The target is a GspH/FimT family protein from Pseudomonas xantholysinigenes.

Target sequence: MMSALAIGSLLTHVGVTAYARLSDTLQQAAVAQDLAHALRATRNQAALQQQALTFSPLEGDWGKGWRVSRERDGQLLREQRLARPTRIVASSNREVRFSQRGAPIGVGFVGITLDICQRGGPGSQHQVVLSPSGRVSLRSDEGRRCAEG

Starting binder sequence: KKIIAIIIMRQIKILEIFRRMIRRLLRQVERMLRRNRREAREQAEEGDEPDRRQERRQQRKLRRIRRILRRILRIINRMIPILKIIYIIIIA

This is the structural model for those sequences.
Amino acid sequence: MMSALAIGSLLTHVGVTAYARLSDTLQQAAVAQDLAHALRATRNQAALQQQALTFSPLEGDWGKGWRVSRERDGQLLREQRLARPTRIVASSNREVRFSQRGAPIGVGFVGITLDICQRGGPGSQHQVVLSPSGRVSLRSDEGRRCAEG
Amino acid sequence: KKIIAIIIMRQIKILEIFRRMIRRLLRQVERMLRRNRREAREQAEEGDEPDRRQERRQQRKLRRIRRILRRILRIINRMIPILKIIYIIIIA
């Protein structure tokens, strides 16, 4: 009886303390998945519709969200604003352009890497990588680009 | 006697809130696992090659988190009826 109360109280206390960190970790992973999916969808749409598309950070900040627009006339096709802004540090805050064949334009030889940062630290557990070939990779290695802030 | 009953009722309510929180997180993890598998299939259909090494790492992390959450939920589900029985005994 006393043991059950003690164990329940301890687990509740530890669980509540850890809840915020776990919730943040899952949010970061979800944002990484959403960003990778959006890049792939934009690439594929540009190829399927044979029109160049632009994938840009919302208000110059990838952590606020992104938008997809048609390059020729600038028409906004999609906009995704993150409900909880997440700190994202990228190798470039410039827009990503996809050609009418779905190839990324202007990403250089190394492409672009977006680190989804941990709250309050220099670390990243999730990275989205767009290669010059157009391949979008979701990585879950530890990264330290967030310290370069 | 009354003080003990109030403490036990409070603990039951806290555990019920925590159970809801853990269930919410578990549903999130399960959705992410399904999404990861679906996106790998879509990449294969679109002619892309999925990154199997990174997918395995992400899958392992999510499965570990799922296992931990299920264990915690099992403990909470066992404890809540015990505390409710104790509460009934004390107020009788």

All structures and binding effects described here come from computation, not from laboratory measurement.

The first mutant changes Q to N at binder position 54, in the second helix, where glutamine rests against target R139 and hydrogen-bonds to D141 and the backbone of S140. Modelled with the target, it seems no different as a binder, so the starting design remains the parent. The shorter asparagine bonds to the backbone of target L138 instead, perhaps an even trade.

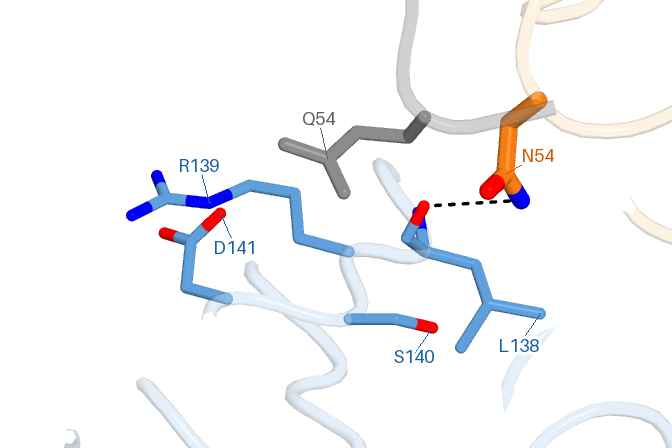
Q to N at position 54 near target L138, R139, S140 and D141, with the old side chain gray, the new one orange and target residues blue. These views use one predicted model apiece and draw its polar contacts as dashes; some don't hold up in repeat predictions, and the text doesn't count them.

In the binder's first helix, R24 only grazes target Y19. If R to T at position 24 is engineered in, the target is predicted to find an unchanged partner, and the parent stays. Threonine makes no lasting contact, but there was probably little to lose.

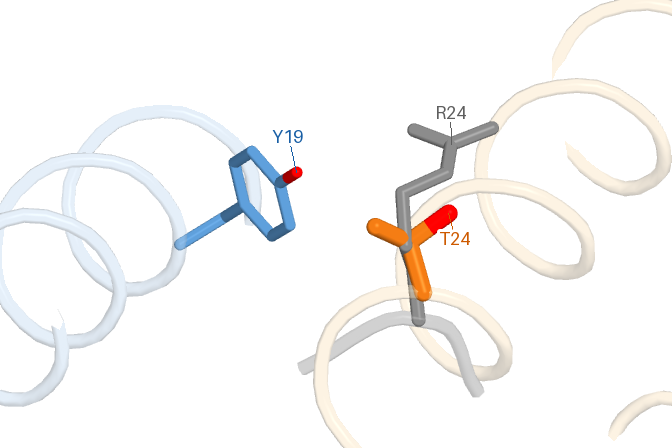
R to T at position 24, with target Y19.

Another change is made to the binder: L to F at position 25, where leucine nestles among target Y19, L22, S23 and L26. The predicted outcome is a decline in binding, and the mutation is dropped. The model finds no reliable placement for this mutant, so the reason is uncertain, but the ring may be too bulky for the site.

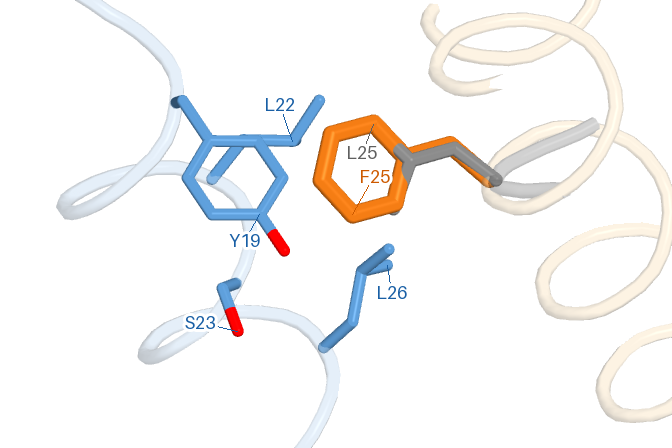
L to F at position 25, with target Y19, L22, S23 and L26.

Next, F to M at position 18 is paired with M to L at position 32. Binder F18 lies against target G15, and M32 against A29 and A30. Probably, the pair leaves the binder holding the target more tightly in the model, and this mutant becomes the parent. The binder shifts: M18 has no stable contact, L32 meets target L26 and A29, and binder N36, R38 and E42 gain contacts with target Q33 or H37. Leucine may suit this nonpolar patch, but neither mutation can be credited alone.

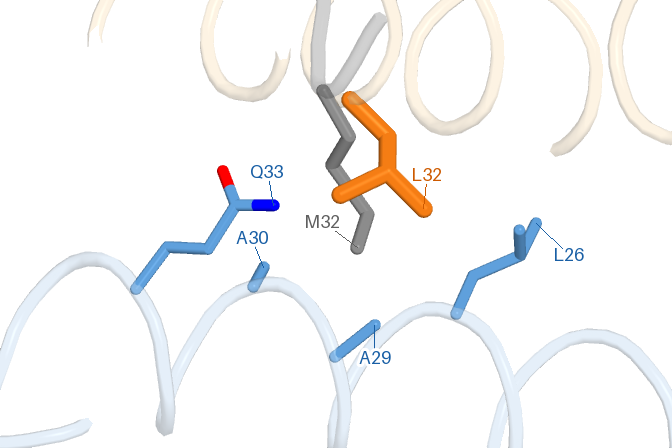
M to L at position 32, with target L26, A29, A30 and Q33.

Binder R31, in the first helix, has no persistent contact with the target. The variant with R to N at position 31, modelled in the complex, is seemingly a stronger binder and takes over as parent. Asparagine makes no such contact either, so the contacts do not explain the gain.

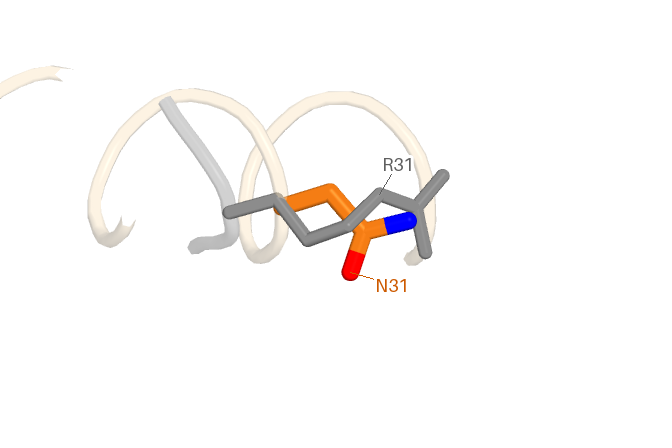
R to N at position 31, with no target residue near enough to draw.

The following mutant combines L to F at position 15, Q to M at position 28, I to L at position 65 and L to Y at position 83. Binder Q28 hydrogen-bonds to target S23 and leans on L26, I65 touches target L22, and L15 and L83 have no regular contact. With these engineered in, the target is expected to find a tighter partner, and all four are carried forward.

M28 lies along target S23, L26 and Q27, L65 keeps the L22 contact, and F15 and Y83 stay uninvolved. Binder R24 gains a hydrogen bond to target Y19. Methionine's flexible, nonpolar chain may cover this helix better than glutamine, though its share of the gain is not isolated.

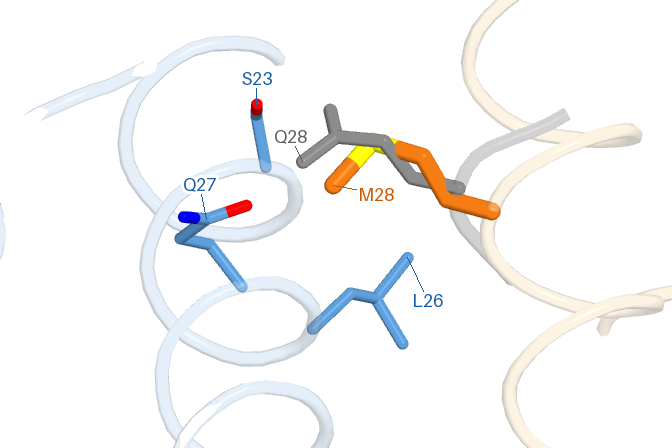
Q to M at position 28, with target S23, L26 and Q27.

Now the change is E to Y at position 39, where glutamate forms a salt bridge with target R40 and touches L138. The computed outcome is essentially no change in binding, and the parent is kept. Tyrosine stays against L138 and hydrogen-bonds to its backbone, while binder Q58 bonds to target S140. These contacts may offset the lost salt bridge.

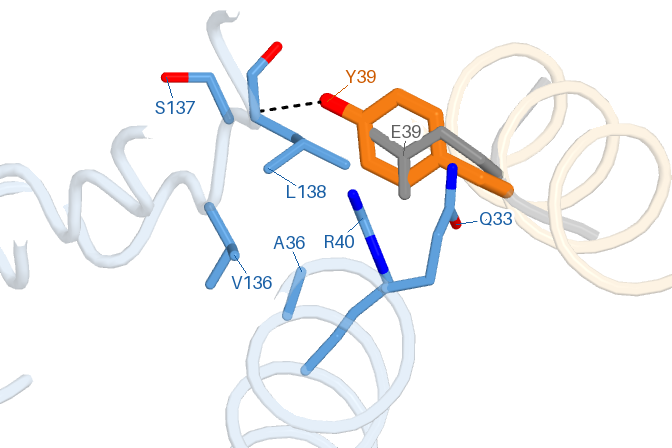
E to Y at position 39, with target Q33, R40 and L138 among the residues drawn.

E to R at position 42 comes together with D to N at position 48. Binder E42 hydrogen-bonds to target H37 and pairs with R40, while D48, in the loop between the helices, pairs with target R135. The mutations probably leave the binder attached far less tightly, according to the prediction, and are discarded. R42 merely brushes H37, N48 loses touch, and binder R38 loses its contacts with target D34 and H37. Removing acids from an arginine-rich surface, and adding a positive charge there, is the likely cost.

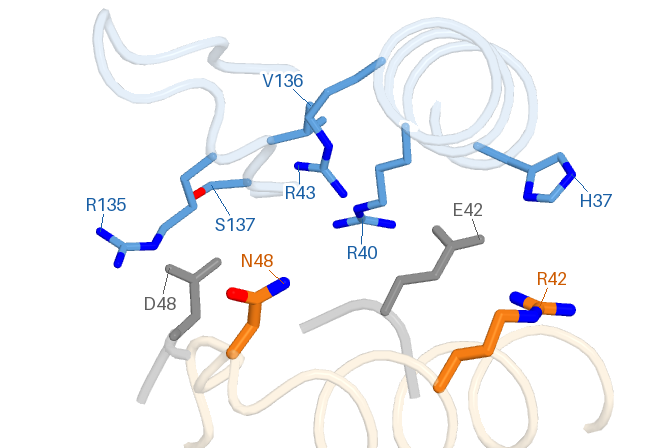
E to R at position 42 and D to N at position 48, with target H37, R40, R43 and R135.

Another mutant carries M to E at position 28 and D to E at position 48. Binder M28 covers target S23, L26 and Q27, and D48 has its salt bridge to R135. In the modelled complex this variant appears to be a weaker binder, so the parent stands. E28 hardly reaches S23 and L26, while E48 rests on R135 and hydrogen-bonds to target S137. A charge beside nonpolar L26 is a plausible culprit, although the loop also trades away its salt bridge.

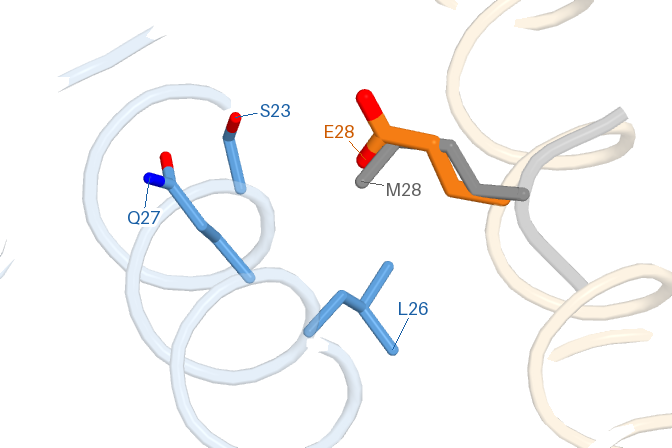
M to E at position 28, with target S23, L26 and Q27.

Binder K13 has no settled target contact, whereas R38 forms a salt bridge with target D34 and lies against H37. If K to E at position 13 and R to E at position 38 are introduced, the predicted result is a looser partner for the target, and neither is kept. Neither glutamate engages the target, and binder R35 stops resting against D34. Reversing the charge that faces D34 probably matters most, since attraction would become repulsion.

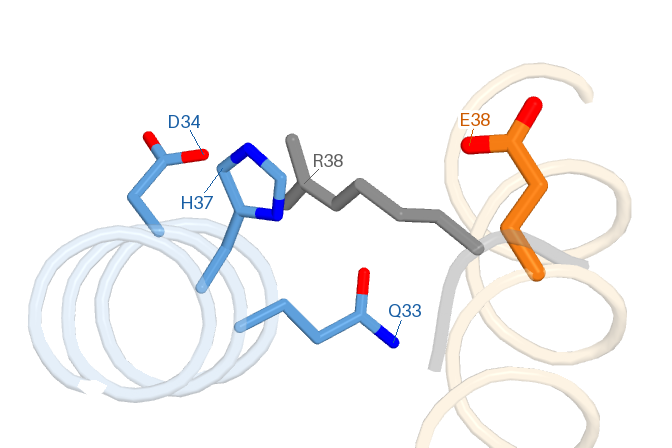
R to E at position 38, with target Q33, D34 and H37.

Four changes are made together: M to I at position 21, L to F at position 25, L to I at position 32 and D to E at position 48. In the parent, M21 touches target Y19, L25 sits among Y19, L22 and S23, L32 spans L26, A29 and A30, and D48 pairs with R135. The predicted outcome is a steep decline, and the set is dropped.

I21 keeps Y19, F25 adds L26, and E48 retains the salt bridge. However, I32 loses both target alanines, and binder M28 loses S23 and Q27. The ring and the branched isoleucines may disturb the fit between helices. Blame cannot be divided, but F25 was also unfavorable alone.

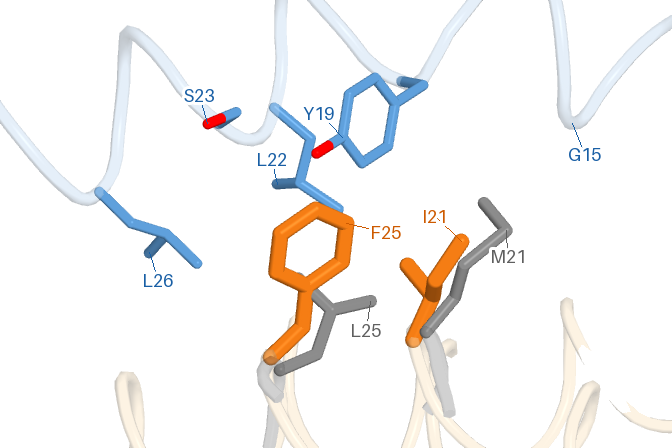
L to F at position 25 and M to I at position 21, with target G15, Y19, L22, S23 and L26.

The next mutant has V to I at position 29, N to R at position 36, R to F at position 38 and E to D at position 39. Binder V29 touches target L26, N36 hydrogen-bonds to Q33, R38 engages D34 and H37, and E39 engages R40 and L138. Together the mutations probably loosen the modelled binder's hold, and the parent stays. I29 still meets L26, but F38 is disengaged, and R36 and D39 make only glancing contacts. The combined loss of polar pairings likely explains the result.

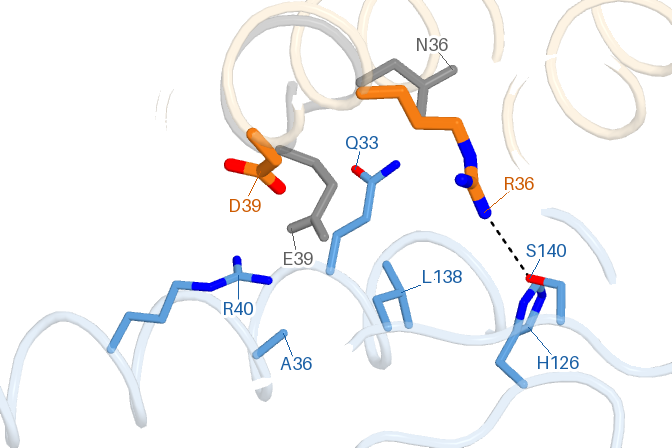
E to D at position 39 and N to R at position 36, with target Q33, R40, H126, L138 and S140.

Another combination is R to E at position 24, V to D at position 29, E to Y at position 39 and D to E at position 48. The original residues contact target Y19, L26, R40 with L138, and R135, respectively. Modelled with the target, this variant seems a weaker binder and is set aside. The binder moves, bringing Y39 against target Q33, D34 and H37 and pairing E48 with R43. E24 and D29 only skim Y19 and L26. Since Y39 was tolerated alone, acids beside these largely nonpolar residues are likelier causes.

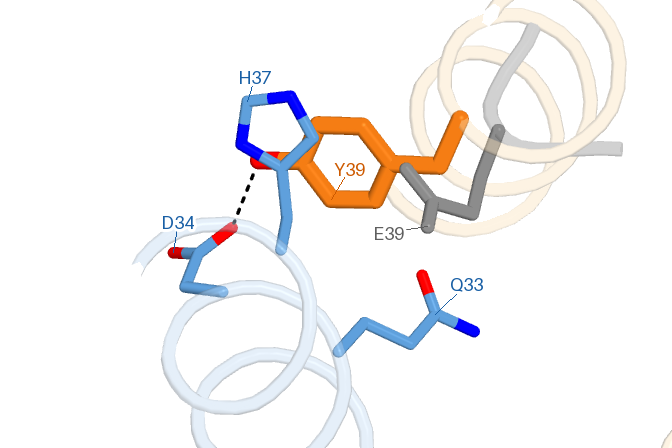
E to Y at position 39, with target Q33, D34 and H37 and the old binder superimposed on the new pose.

Binder M18 lacks a consistent contact, while L25 sits against target Y19, L22 and S23. With M to L at position 18 and L to N at position 25, the target is predicted to find a much looser partner, and both are rejected. L18 reaches target G15, and N25 touches Y19, L22 and L26. Burying a polar amide among such residues probably costs more than the new contacts return.

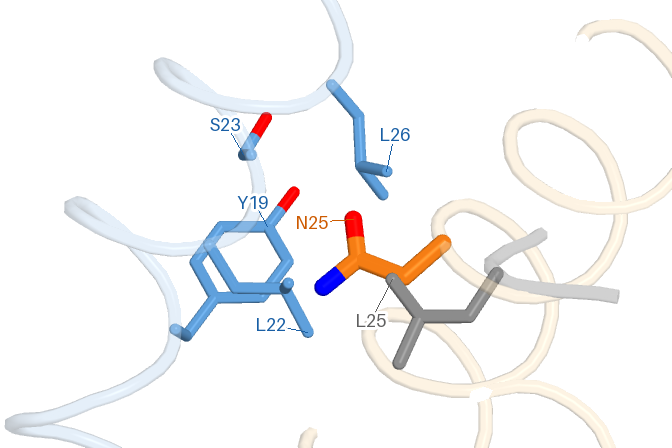
L to N at position 25, with target Y19, L22, S23 and L26.

The mutation L to N at position 25 is then made alone, replacing the same leucine beside target Y19, L22 and S23. The computed outcome is a large decline, so the parent is retained. N25 hydrogen-bonds to the backbone of Y19 and touches L22, S23 and L26, but binder R24 loses its bond to Y19 and M28 loses S23. This mutation therefore suffices for a large predicted loss, presumably because a hydrogen bond cannot replace leucine's nonpolar fit.

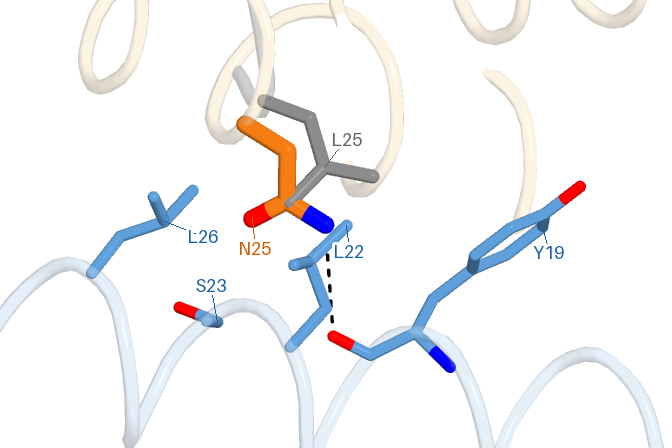
L to N at position 25 on its own, with target Y19, L22, S23 and L26.

The best design overall is the parent carrying F15, M18, M28, N31, L32, L65 and Y83. It has a confidently modelled interface and is predicted to bind far better than the starting design.

Final binder sequence: KKIIAIIIMRQIKIFEIMRRMIRRLLRMVENLLRRNRREAREQAEEGDEPDRRQERRQQRKLRRLRRILRRILRIINRMIPIYKIIYIIIIA

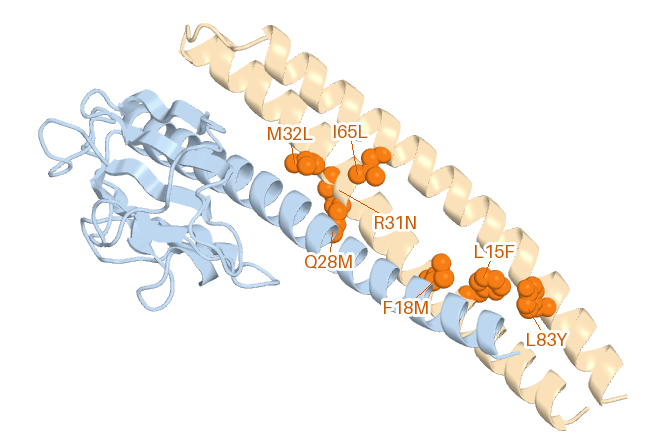
The final complex, with the target pale blue, the binder pale orange and side chains that differ from the start as orange spheres.

For the target helix running from Y19 to A30, the predictions favor nonpolar side chains of moderate size: binder M21, L25, M28, V29 and L32, supported by L65. The clearest preference is for leucine at position 25, where both a larger ring and a polar amide are predicted to weaken binding. Acids at positions 28 and 29 also look best avoided, though they were tried only in combinations.

Farther along, the predictions favor complementary polar groups: binder R35 and R38 facing target D34, N36 bonding to Q33, and acidic E42, E46 and D48 facing target R40, R43 and R135. Mutants that reverse the charge at position 38 or 42, each alongside another mutation, fare worse. Position 39 accepts tyrosine as well as glutamate, and position 54 accepts either amide. Asparagine is favored over arginine at position 31, for reasons the contacts do not reveal.